# Binder replacements at the surface of a putative gamma-glutamylcyclotransferase

A loop histidine, surrounded by side chains from a binder helix and strand, marks this site on a putative gamma-glutamylcyclotransferase from Sordariomycetes. All structures and binding effects described here are computed, not measured.

Target sequence: MGDIKGDQSETRTAFFYGTLMEPQVFYSVCYSNKDPSEDIKKRHTFHPAILHGYSRRRVRHAAYPGMTEEAGHSVRGALVTGITRANLELLDYFEGSSYDRRVVRPKLLAHVGDDKGEGNVEGEQVITESYVYLDKESLEDKEWDFEEFRREKLKTWTRAGYVFEDCDPGDVATVSAGV

Starting minibinder, 94 residues: SKNLSSEEFDAWIASVVSRMAEFGKLREHPLSPPTREFFRGINIEAEKNGVEGDFEVTIDKTVLYFKNKKTGDKYRIEFSYDENGNAQIKVYKL

Predicted starting complex, target first:
């Protein structure tokens, strides 16, 4: 786990399966800067990993997922290293009371397969922690894959040019809110 | 559930945009619990009005997709902050 010398050398890991898989999100939460110094970035590694025995489903009416125990299901995520106690306090705040931090045993991916998981090569199992969603009834019945969701929406609702296959082009408004 | 006319749906979208502008004055972190609660509330309201809702959230912005189940009319709404911390809301009628 951590080094016994100094607070800055004592660290832990966590398994993330939602927005915190993205390094810039992690940095924004922990350091208030999505692009911190190289000295800060070097503290952390993001390793692809998979956790068996859990499912990931969208929180009903929300843009973020929850993970719960469910036999026969798996969750692809990232193991993040170098997490300090200060980082963990901010992560706990960011996740809020709907999640509980629990021990999980994901396997590192020695090779990441395709978006369906075909070709994954599983490596070492790691004992770590992750944020498990408490209210299963607030989760959608359908399992939700963020990568699949992003791909499908981008095909229909392009960010840059708006492919208006189903609507009239040019109906755009911008609203700015002041201080 | 409800059945909104095209005019009622446009009015509902305008109401959402107005509330997003007011919320933006708080300058909450895009992924914080208050921001998540705010947008979840809008999506719950959409369902009650017969509006199919979907969304995407990143560190840079929140994107909402609304479809009026009665008429098929669609909107995409983007919420973000500019360099000065002011909310920017872009509305696209699809």
């Amino acid at each position: 786990m951590g080094d016994i010398k100094g607070d800055q050398s004592e660290t832990r890991t966590a398994f993330f399966y939602g927005t915190l898989m993205e390094p810039q999100v992690f940095y924004s939460v922990c350091y208030s800067n999505k692009d911190p110094s190289e000295d800060i970035k070097k503290r952390h590694t993001f390793h692809p990993a998979i956790l068996h025995g859990y499912s990931r489903r969208r929180v009903r009416h929300a843009a973020y997922p929850g993970m719960t125990e469910e036999a026969g299901h798996s969750v692809r995520g990232a193991l993040v290293t170098g997490i300090t106690r200060a980082n963990l306090e901010l992560l706990d705040y960011f996740e809020g009371s709907s999640y509980d931090r629990r021990v999980v045993r994901p396997k590192l991916l020695a090779h990441v397969g395709d978006d369906k998981g075909e070709g994954n090569v599983e490596g070492e199992q790691v004992i770590t922690e992750s944020y498990v969603y408490l209210d299963k009834e607030s989760l959608e019945d359908k399992e939700w894959d963020f990568e699949e969701f992003r791909r499908e929406k981008l095909k229909t609702w392009t960010r840059a040019g708006y492919v208006f296959e189903d609507c009239d082009p040019g109906d755009v408004a911008t609203v700015s809110a002041g201080v | 559930s409800k059945n909104l006319s095209s005019e009622e749906f446009d009015a509902w979208i305008a109401s959402v945009v107005s509330r997003m502008a007011e919320f933006g004055k708080l300058r909450e972190h895009p992924l914080s619990p208050p921001t998540r609660e705010f947008f979840r509330g809008i999506n719950i309201e959409a369902e009650k009005n017969g509006v199919e809702g979907d969304f995407e959230v990143t560190i840079d912005k929140t994107v909402l997709y609304f479809k009026n189940k009665k008429t098929g009319d669609k909107y995409r709404i983007e919420f973000s902050y500019d360099e000065n911390g002011n909310a920017q809301i872009k509305v696209y009628k699809l």

Each step makes replacements in the baseline, the best binder up to that point.

## Step 1: Lys61→Glu/Arg76→Glu

Binder Lys61 and Arg76, on strands 2 and 3, have no stable target contacts. The prediction for Lys61→Glu/Arg76→Glu: a worse binder. The pose shifts, and Glu76 grazes target Trp157 and Arg159. The double charge reversal may be responsible, but the contacts offer no explanation.

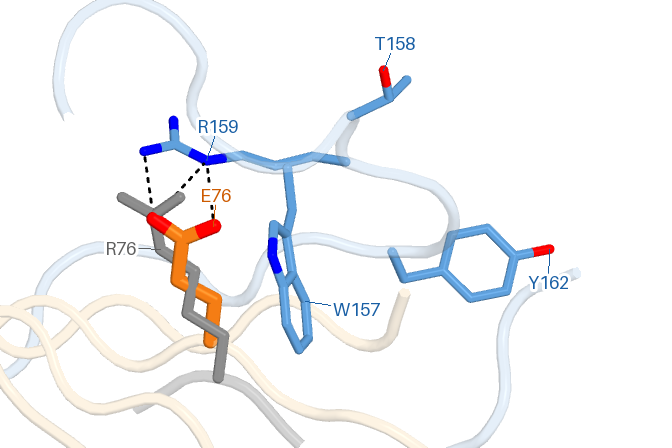
Arg76→Glu, with the old side chain gray, the new one orange, and target Trp157, Thr158, Arg159 and Tyr162 blue. Only one of the repeated predictions is pictured each time, with dashes for its possible hydrogen bonds; the text counts only contacts that most of the models share.

## Step 2: Lys61→Gln/Val91→Met

Binder Lys61 has no steady partner, while Val91, on strand 4, shares a backbone hydrogen bond with target Ala173. Predicted affinity is maintained, and the baseline stays. The binder shifts and neither new residue holds a contact, suggesting that this bond is dispensable.

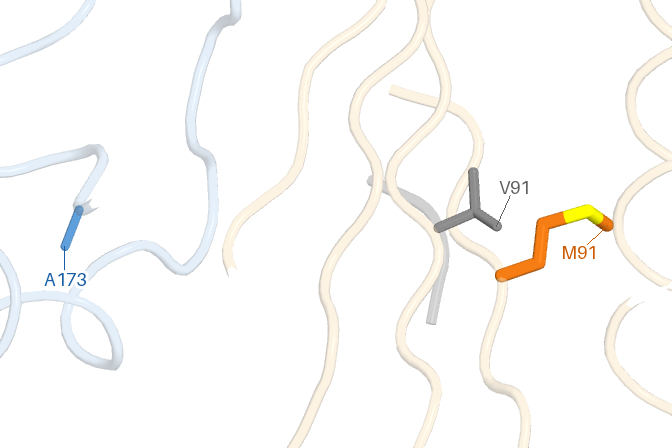
Val91→Met with target Ala173.

## Step 3: Asn43→Leu

Asn43, on binder helix 2, lies against target His61 and hydrogen-bonds to its backbone. The Asn43→Leu variant will presumably bind far more weakly than the baseline. No reliable pose emerges. Leucine cannot form the hydrogen bond, but its branched shape could equally be the problem.

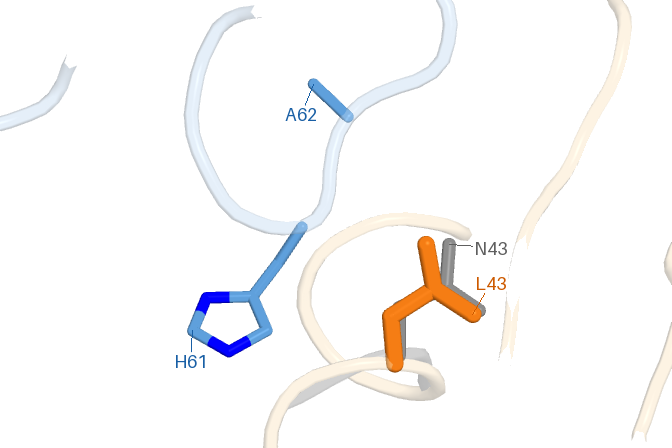
Asn43→Leu, overlaid on the baseline pose, with target His61 and Ala62.

## Step 4: Glu47→Gln/Leu94→Met

Glu47, on binder helix 2, touches and hydrogen-bonds to target His61; the terminal Leu94 rests on target Cys167. In this variant, predicted recognition is much poorer than in the baseline. The complex cannot be modelled with confidence. Losing the charge beside the histidine may matter, although neither replacement is isolated.

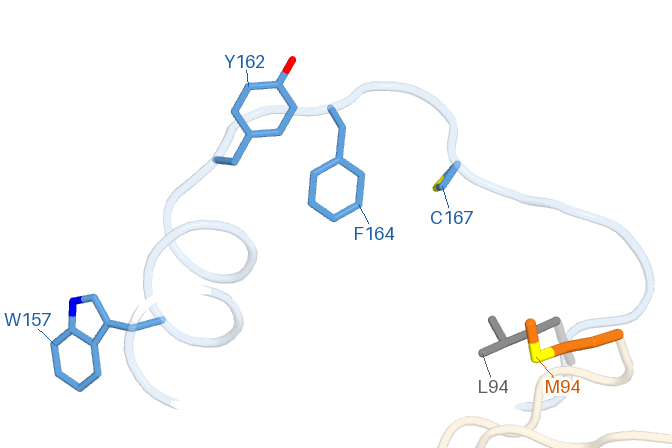
Leu94→Met with target Trp157, Tyr162, Phe164 and Cys167.

## Step 5: Pro33→Ala

Pro33, at the start of binder helix 2, sits against target Phe94. The prediction for Pro33→Ala: a far better binder, which becomes the baseline.

Ala33 forms a backbone-to-backbone hydrogen bond with Phe94. Proline lacks an amide hydrogen, so supplying one probably lets the helix end dock onto the target backbone. As the pose shifts, binder Glu28 hydrogen-bonds to target Tyr93 and binder Thr58 meets target Lys155, while binder Asp54 loses its salt bridge to target Arg58.

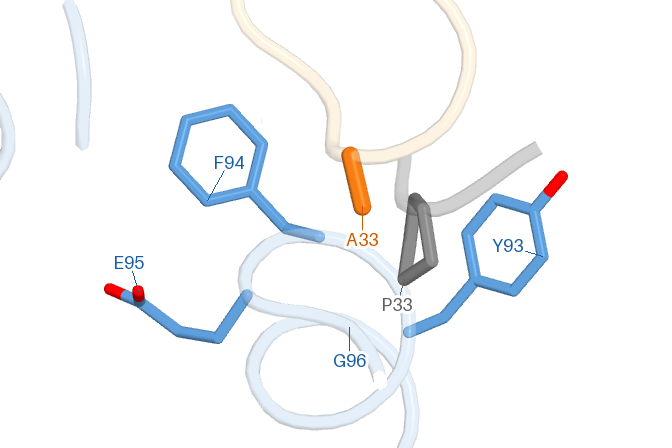
Pro33→Ala with target Tyr93, Phe94, Glu95 and Gly96.

## Step 6: Val57→Gln/Ile59→Leu

Val57, on binder strand 1, now only brushes target residues 154–156, and the loop residue Ile59 contacts target Val25 and Lys34. Predicted affinity increases over the baseline, and both replacements are carried forward.

Leu59 lies against target Gln24 and Lys34, and Gln57 skims target Tyr64. Binder Asp54 regains its bridge to Arg58, and binder Arg40 and Ala87 reach target Ala62 and Ala177, respectively, though the Thr58 contact goes. The benefit may come from better overall seating.

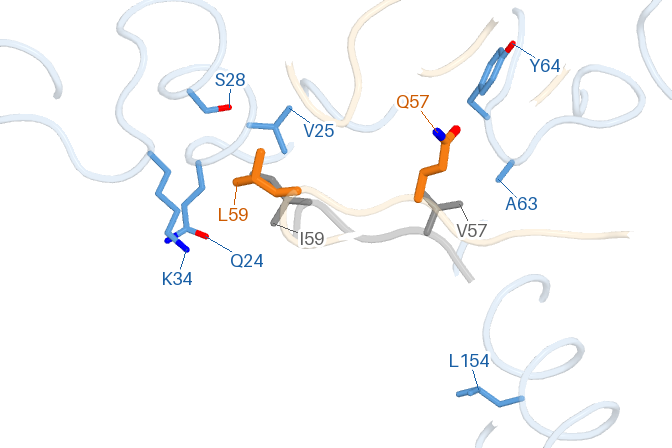
Val57→Gln/Ile59→Leu with target Gln24, Val25, Lys34, Tyr64 and Leu154.

## Step 7: Arg36→Val/Tyr65→Trp

Arg36, on binder helix 2, rests on target Tyr64 and hydrogen-bonds to the backbone of target Phe94 and Glu95. Binder Tyr65, on strand 2, contacts target Trp157 and Phe164. The variant is expected to bind far more weakly than the baseline. Val36 still touches Tyr64, and Trp65 meets target Thr156 and Trp157. Arginine's hydrogen bonds are gone, a plausible cause, though the bulkier tryptophan may contribute.

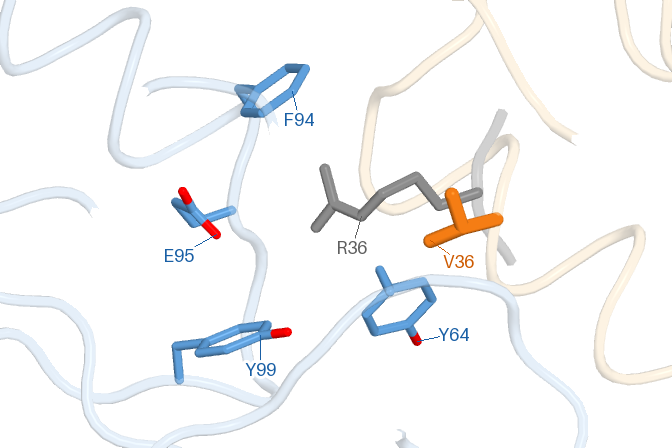
Arg36→Val with target Tyr64, Phe94, Glu95 and Tyr99.

## Step 8: Ser32→Asp/Phe55→His

Binder loop residue Ser32 touches target Phe94, and Phe55, on strand 1, covers target His61, Ala62 and Ala63. Modelled recognition is about equal to that of the baseline, which is retained. Asp32 keeps the Phe94 contact. His55 leaves His61 but hydrogen-bonds to the Ala63 backbone, possibly an even trade.

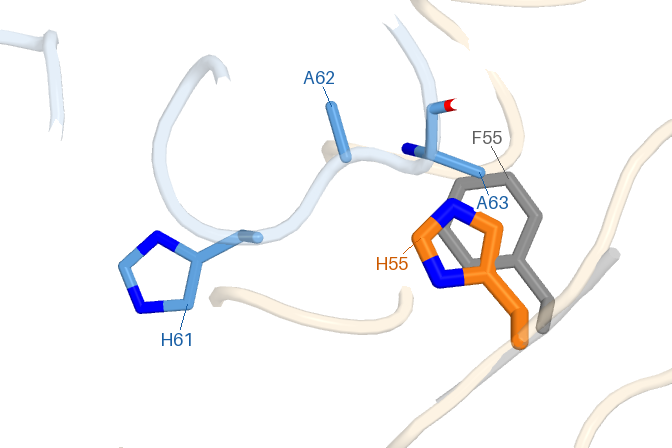
Phe55→His with target His61, Ala62 and Ala63.

## Step 9: Arg36→Met/Asp60→Trp

Binder Arg36 bonds to the target backbone, and the loop residue Asp60 forms a salt bridge with target Lys34. The prediction for this pair: a far worse binder. Its placement is uncertain, perhaps because two polar anchors disappear together.

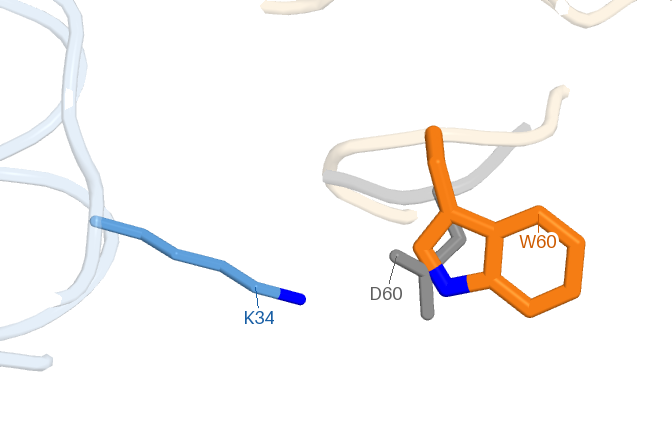
Asp60→Trp, overlaid on the baseline pose, with target Lys34.

## Step 10: Arg36→Lys/Gln88→Val

Binder Arg36 holds target Phe94 and Glu95, while Gln88, on strand 4, hydrogen-bonds to target Ser176. Computed affinity decreases relative to the baseline. Lys36 retains only the contact with target Tyr64, and Val88 scarcely reaches the target. Positive charge alone seems not to substitute for arginine, although both positions lose hydrogen bonds.

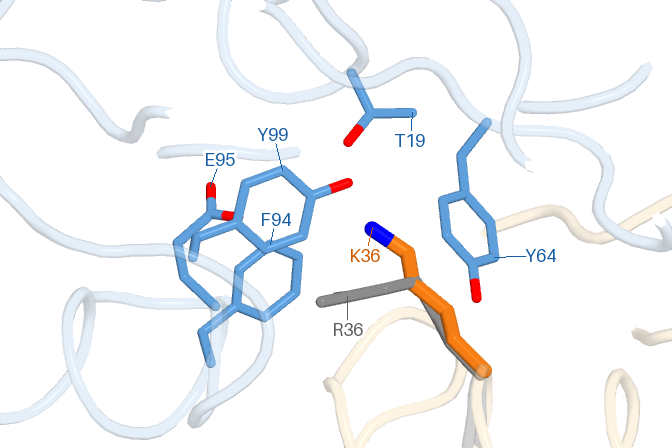
Arg36→Lys with target Tyr64, Phe94 and Glu95.

## Step 11: Pro34→Lys/Phe55→Val

Pro34, on binder helix 2, leans on target Tyr93, and Phe55 spans target residues 61–63. The variant will presumably bind on par with the baseline and is not kept. Lys34 makes only glancing contact with Tyr93. Val55 keeps target Ala62 and Ala63 and adds a backbone hydrogen bond to target Lys153, so gains and losses may cancel.

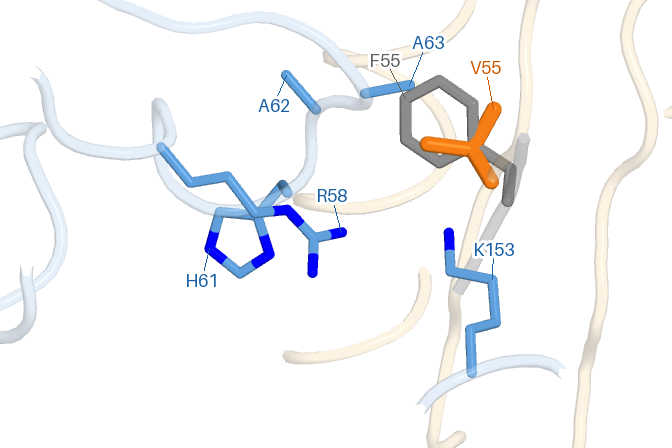
Phe55→Val with target His61, Ala62, Ala63 and Lys153.

## Step 12: Arg36→Phe/Tyr65→Val

Binder Arg36 engages target Tyr64, Phe94 and Glu95; binder Tyr65 meets target Trp157 and Phe164. Predicted recognition is much poorer than in the baseline. No dependable pose results. Phenylalanine cannot donate arginine's hydrogen bonds and valine offers less surface than tyrosine, so either could contribute.

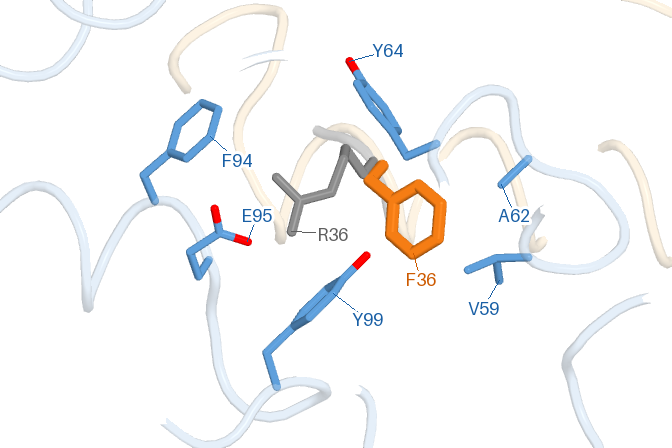
Arg36→Phe with target Tyr64, Phe94, Glu95 and Tyr99.

## Step 13: Phe55→Val/Asp60→Glu

Binder Phe55 lies across target residues 61–63, and binder Asp60 pairs with target Lys34. The prediction for Phe55→Val/Asp60→Glu: a better binder, and the new baseline.

Val55 contacts target Ala62 and Ala63, Glu60 preserves the salt bridge, and binder Gln57 settles onto Ala63. Since valine brings no net gain in step 11, the longer acid may reach the lysine more comfortably, but neither replacement is tested alone.

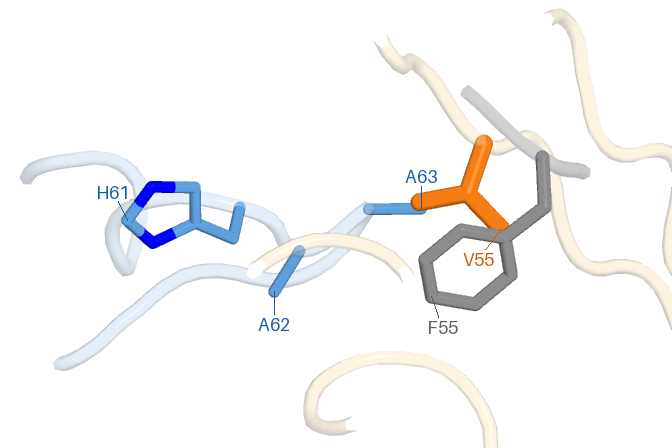
Phe55→Val with target His61, Ala62 and Ala63.

## Step 14: Ala14→Glu/Asn43→Met

Ala14, on binder helix 1, has no lasting target contact, while Asn43 bonds to the backbone of target His61. Predicted affinity is maintained, and the baseline stands. Glu14 finds no partner, and Met43 lies against His61 without the hydrogen bond. That bond thus appears optional here, and flexible methionine may fit where branched leucine does not, although the baseline has changed since step 3.

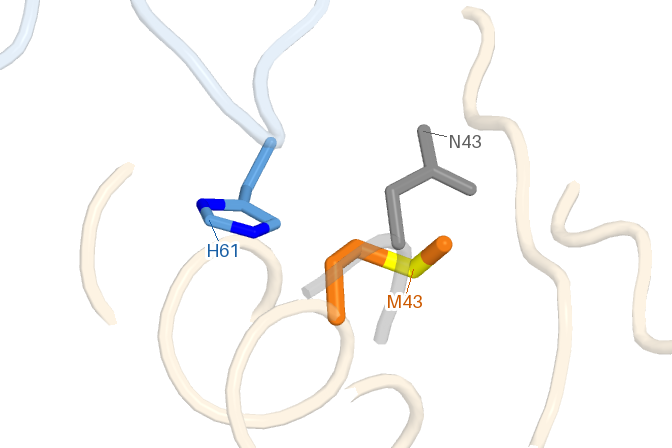
Asn43→Met with target His61.

## Step 15: Glu37→His/Arg40→Lys

On binder helix 2, Glu37 hydrogen-bonds to target Ser98. Arg40 contacts target Val59, His61 and Ala62 and bonds to the backbone of target Arg60. The variant is expected to bind more weakly than the baseline. His37 has no stable partner, and Lys40 keeps only Val59 and His61. Either lost hydrogen bond could account for the decline.

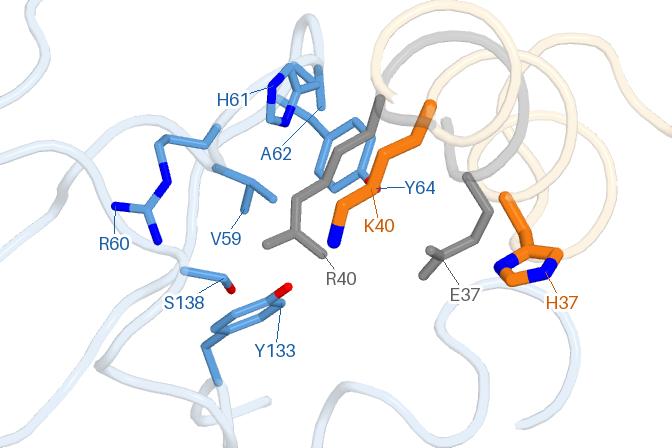
Glu37→His/Arg40→Lys with target Val59, Arg60, His61 and Ala62.

## Step 16: Arg36→Gly

Binder Arg36 still links target Tyr64 with the Phe94 and Glu95 backbone. In the Arg36→Gly variant, modelled recognition is poorer than in the baseline. Gly36 hardly reaches Tyr64, the pose shifts, and binder Glu37 and Asp54 lose their bonds to target Ser98 and Lys153, respectively. This single replacement isolates the arginine's contribution and suggests that it helps position the binder.

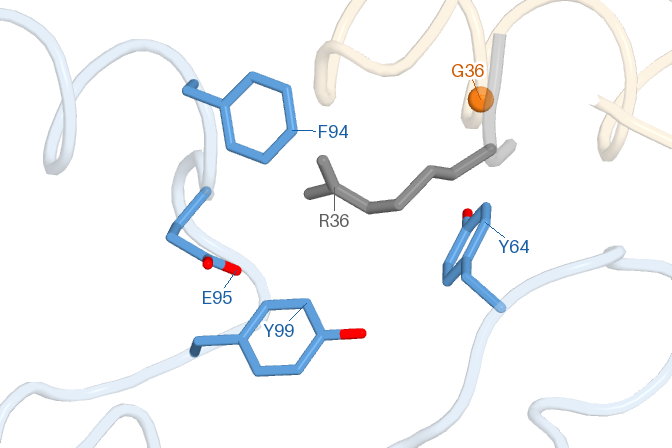
Arg36→Gly with target Tyr64, Phe94, Glu95 and Tyr99.

## Step 17: Met20→Ile/Arg36→Lys

Met20, on binder helix 1, makes no steady target contact, whereas Arg36 bonds to target Phe94 and Glu95. The prediction for this pair: a worse binder. Ile20 remains unengaged, and Lys36 again touches target Tyr64 without the backbone bonds. As in step 10, lysine's single amine probably cannot reproduce arginine's spread of hydrogen-bond donors.

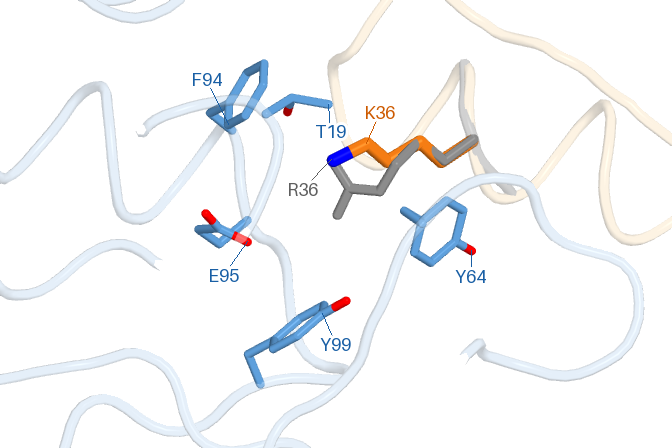
Arg36→Lys with target Thr19, Tyr64, Phe94 and Glu95.

## Pro33→Ala/Phe55→Val/Val57→Gln/Ile59→Leu/Asp60→Glu

The best design combines steps 5, 6 and 13. Its interface is modelled with confidence, and it is predicted to bind far better than the start.

Final sequence: SKNLSSEEFDAWIASVVSRMAEFGKLREHPLSAPTREFFRGINIEAEKNGVEGDVEQTLEKTVLYFKNKKTGDKYRIEFSYDENGNAQIKVYKL

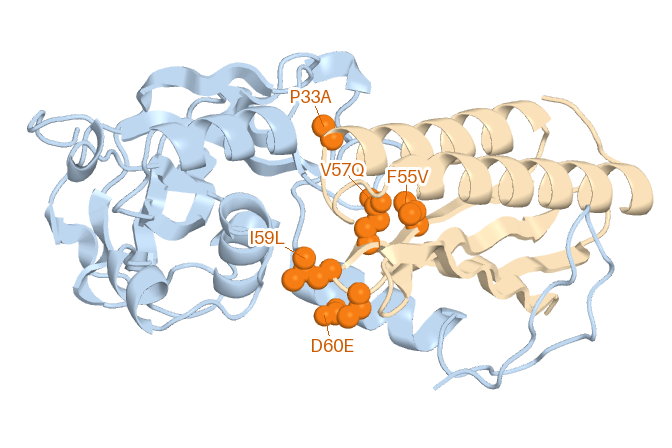
The final complex, with the target pale blue, the binder pale orange and side chains that differ from the start as orange spheres.

## What the target wants from a binder

The predictions favor a helix 2 that hydrogen-bonds to the target backbone. The clearest preferences are alanine at binder position 33, offering its amide to target Phe94, and arginine at 36, bonding to target Phe94 and Glu95. Around target His61, they support keeping binder Arg40 and Glu47, on evidence from paired replacements, with asparagine or methionine at 43.

Along binder strand 1 and the following loop, the favored combination is Val55 and Gln57 against the target's alanines, with Leu59 and Glu60 at target Lys34. Position 55 accepts several side chains.

The predictions disfavor proline at 33, leucine at 43 and every tested substitute for Arg36, even lysine. Variants that replace binder Tyr65, remove the acid at 60 or reverse the charges at 61 and 76 also fare worse, although those effects are not isolated.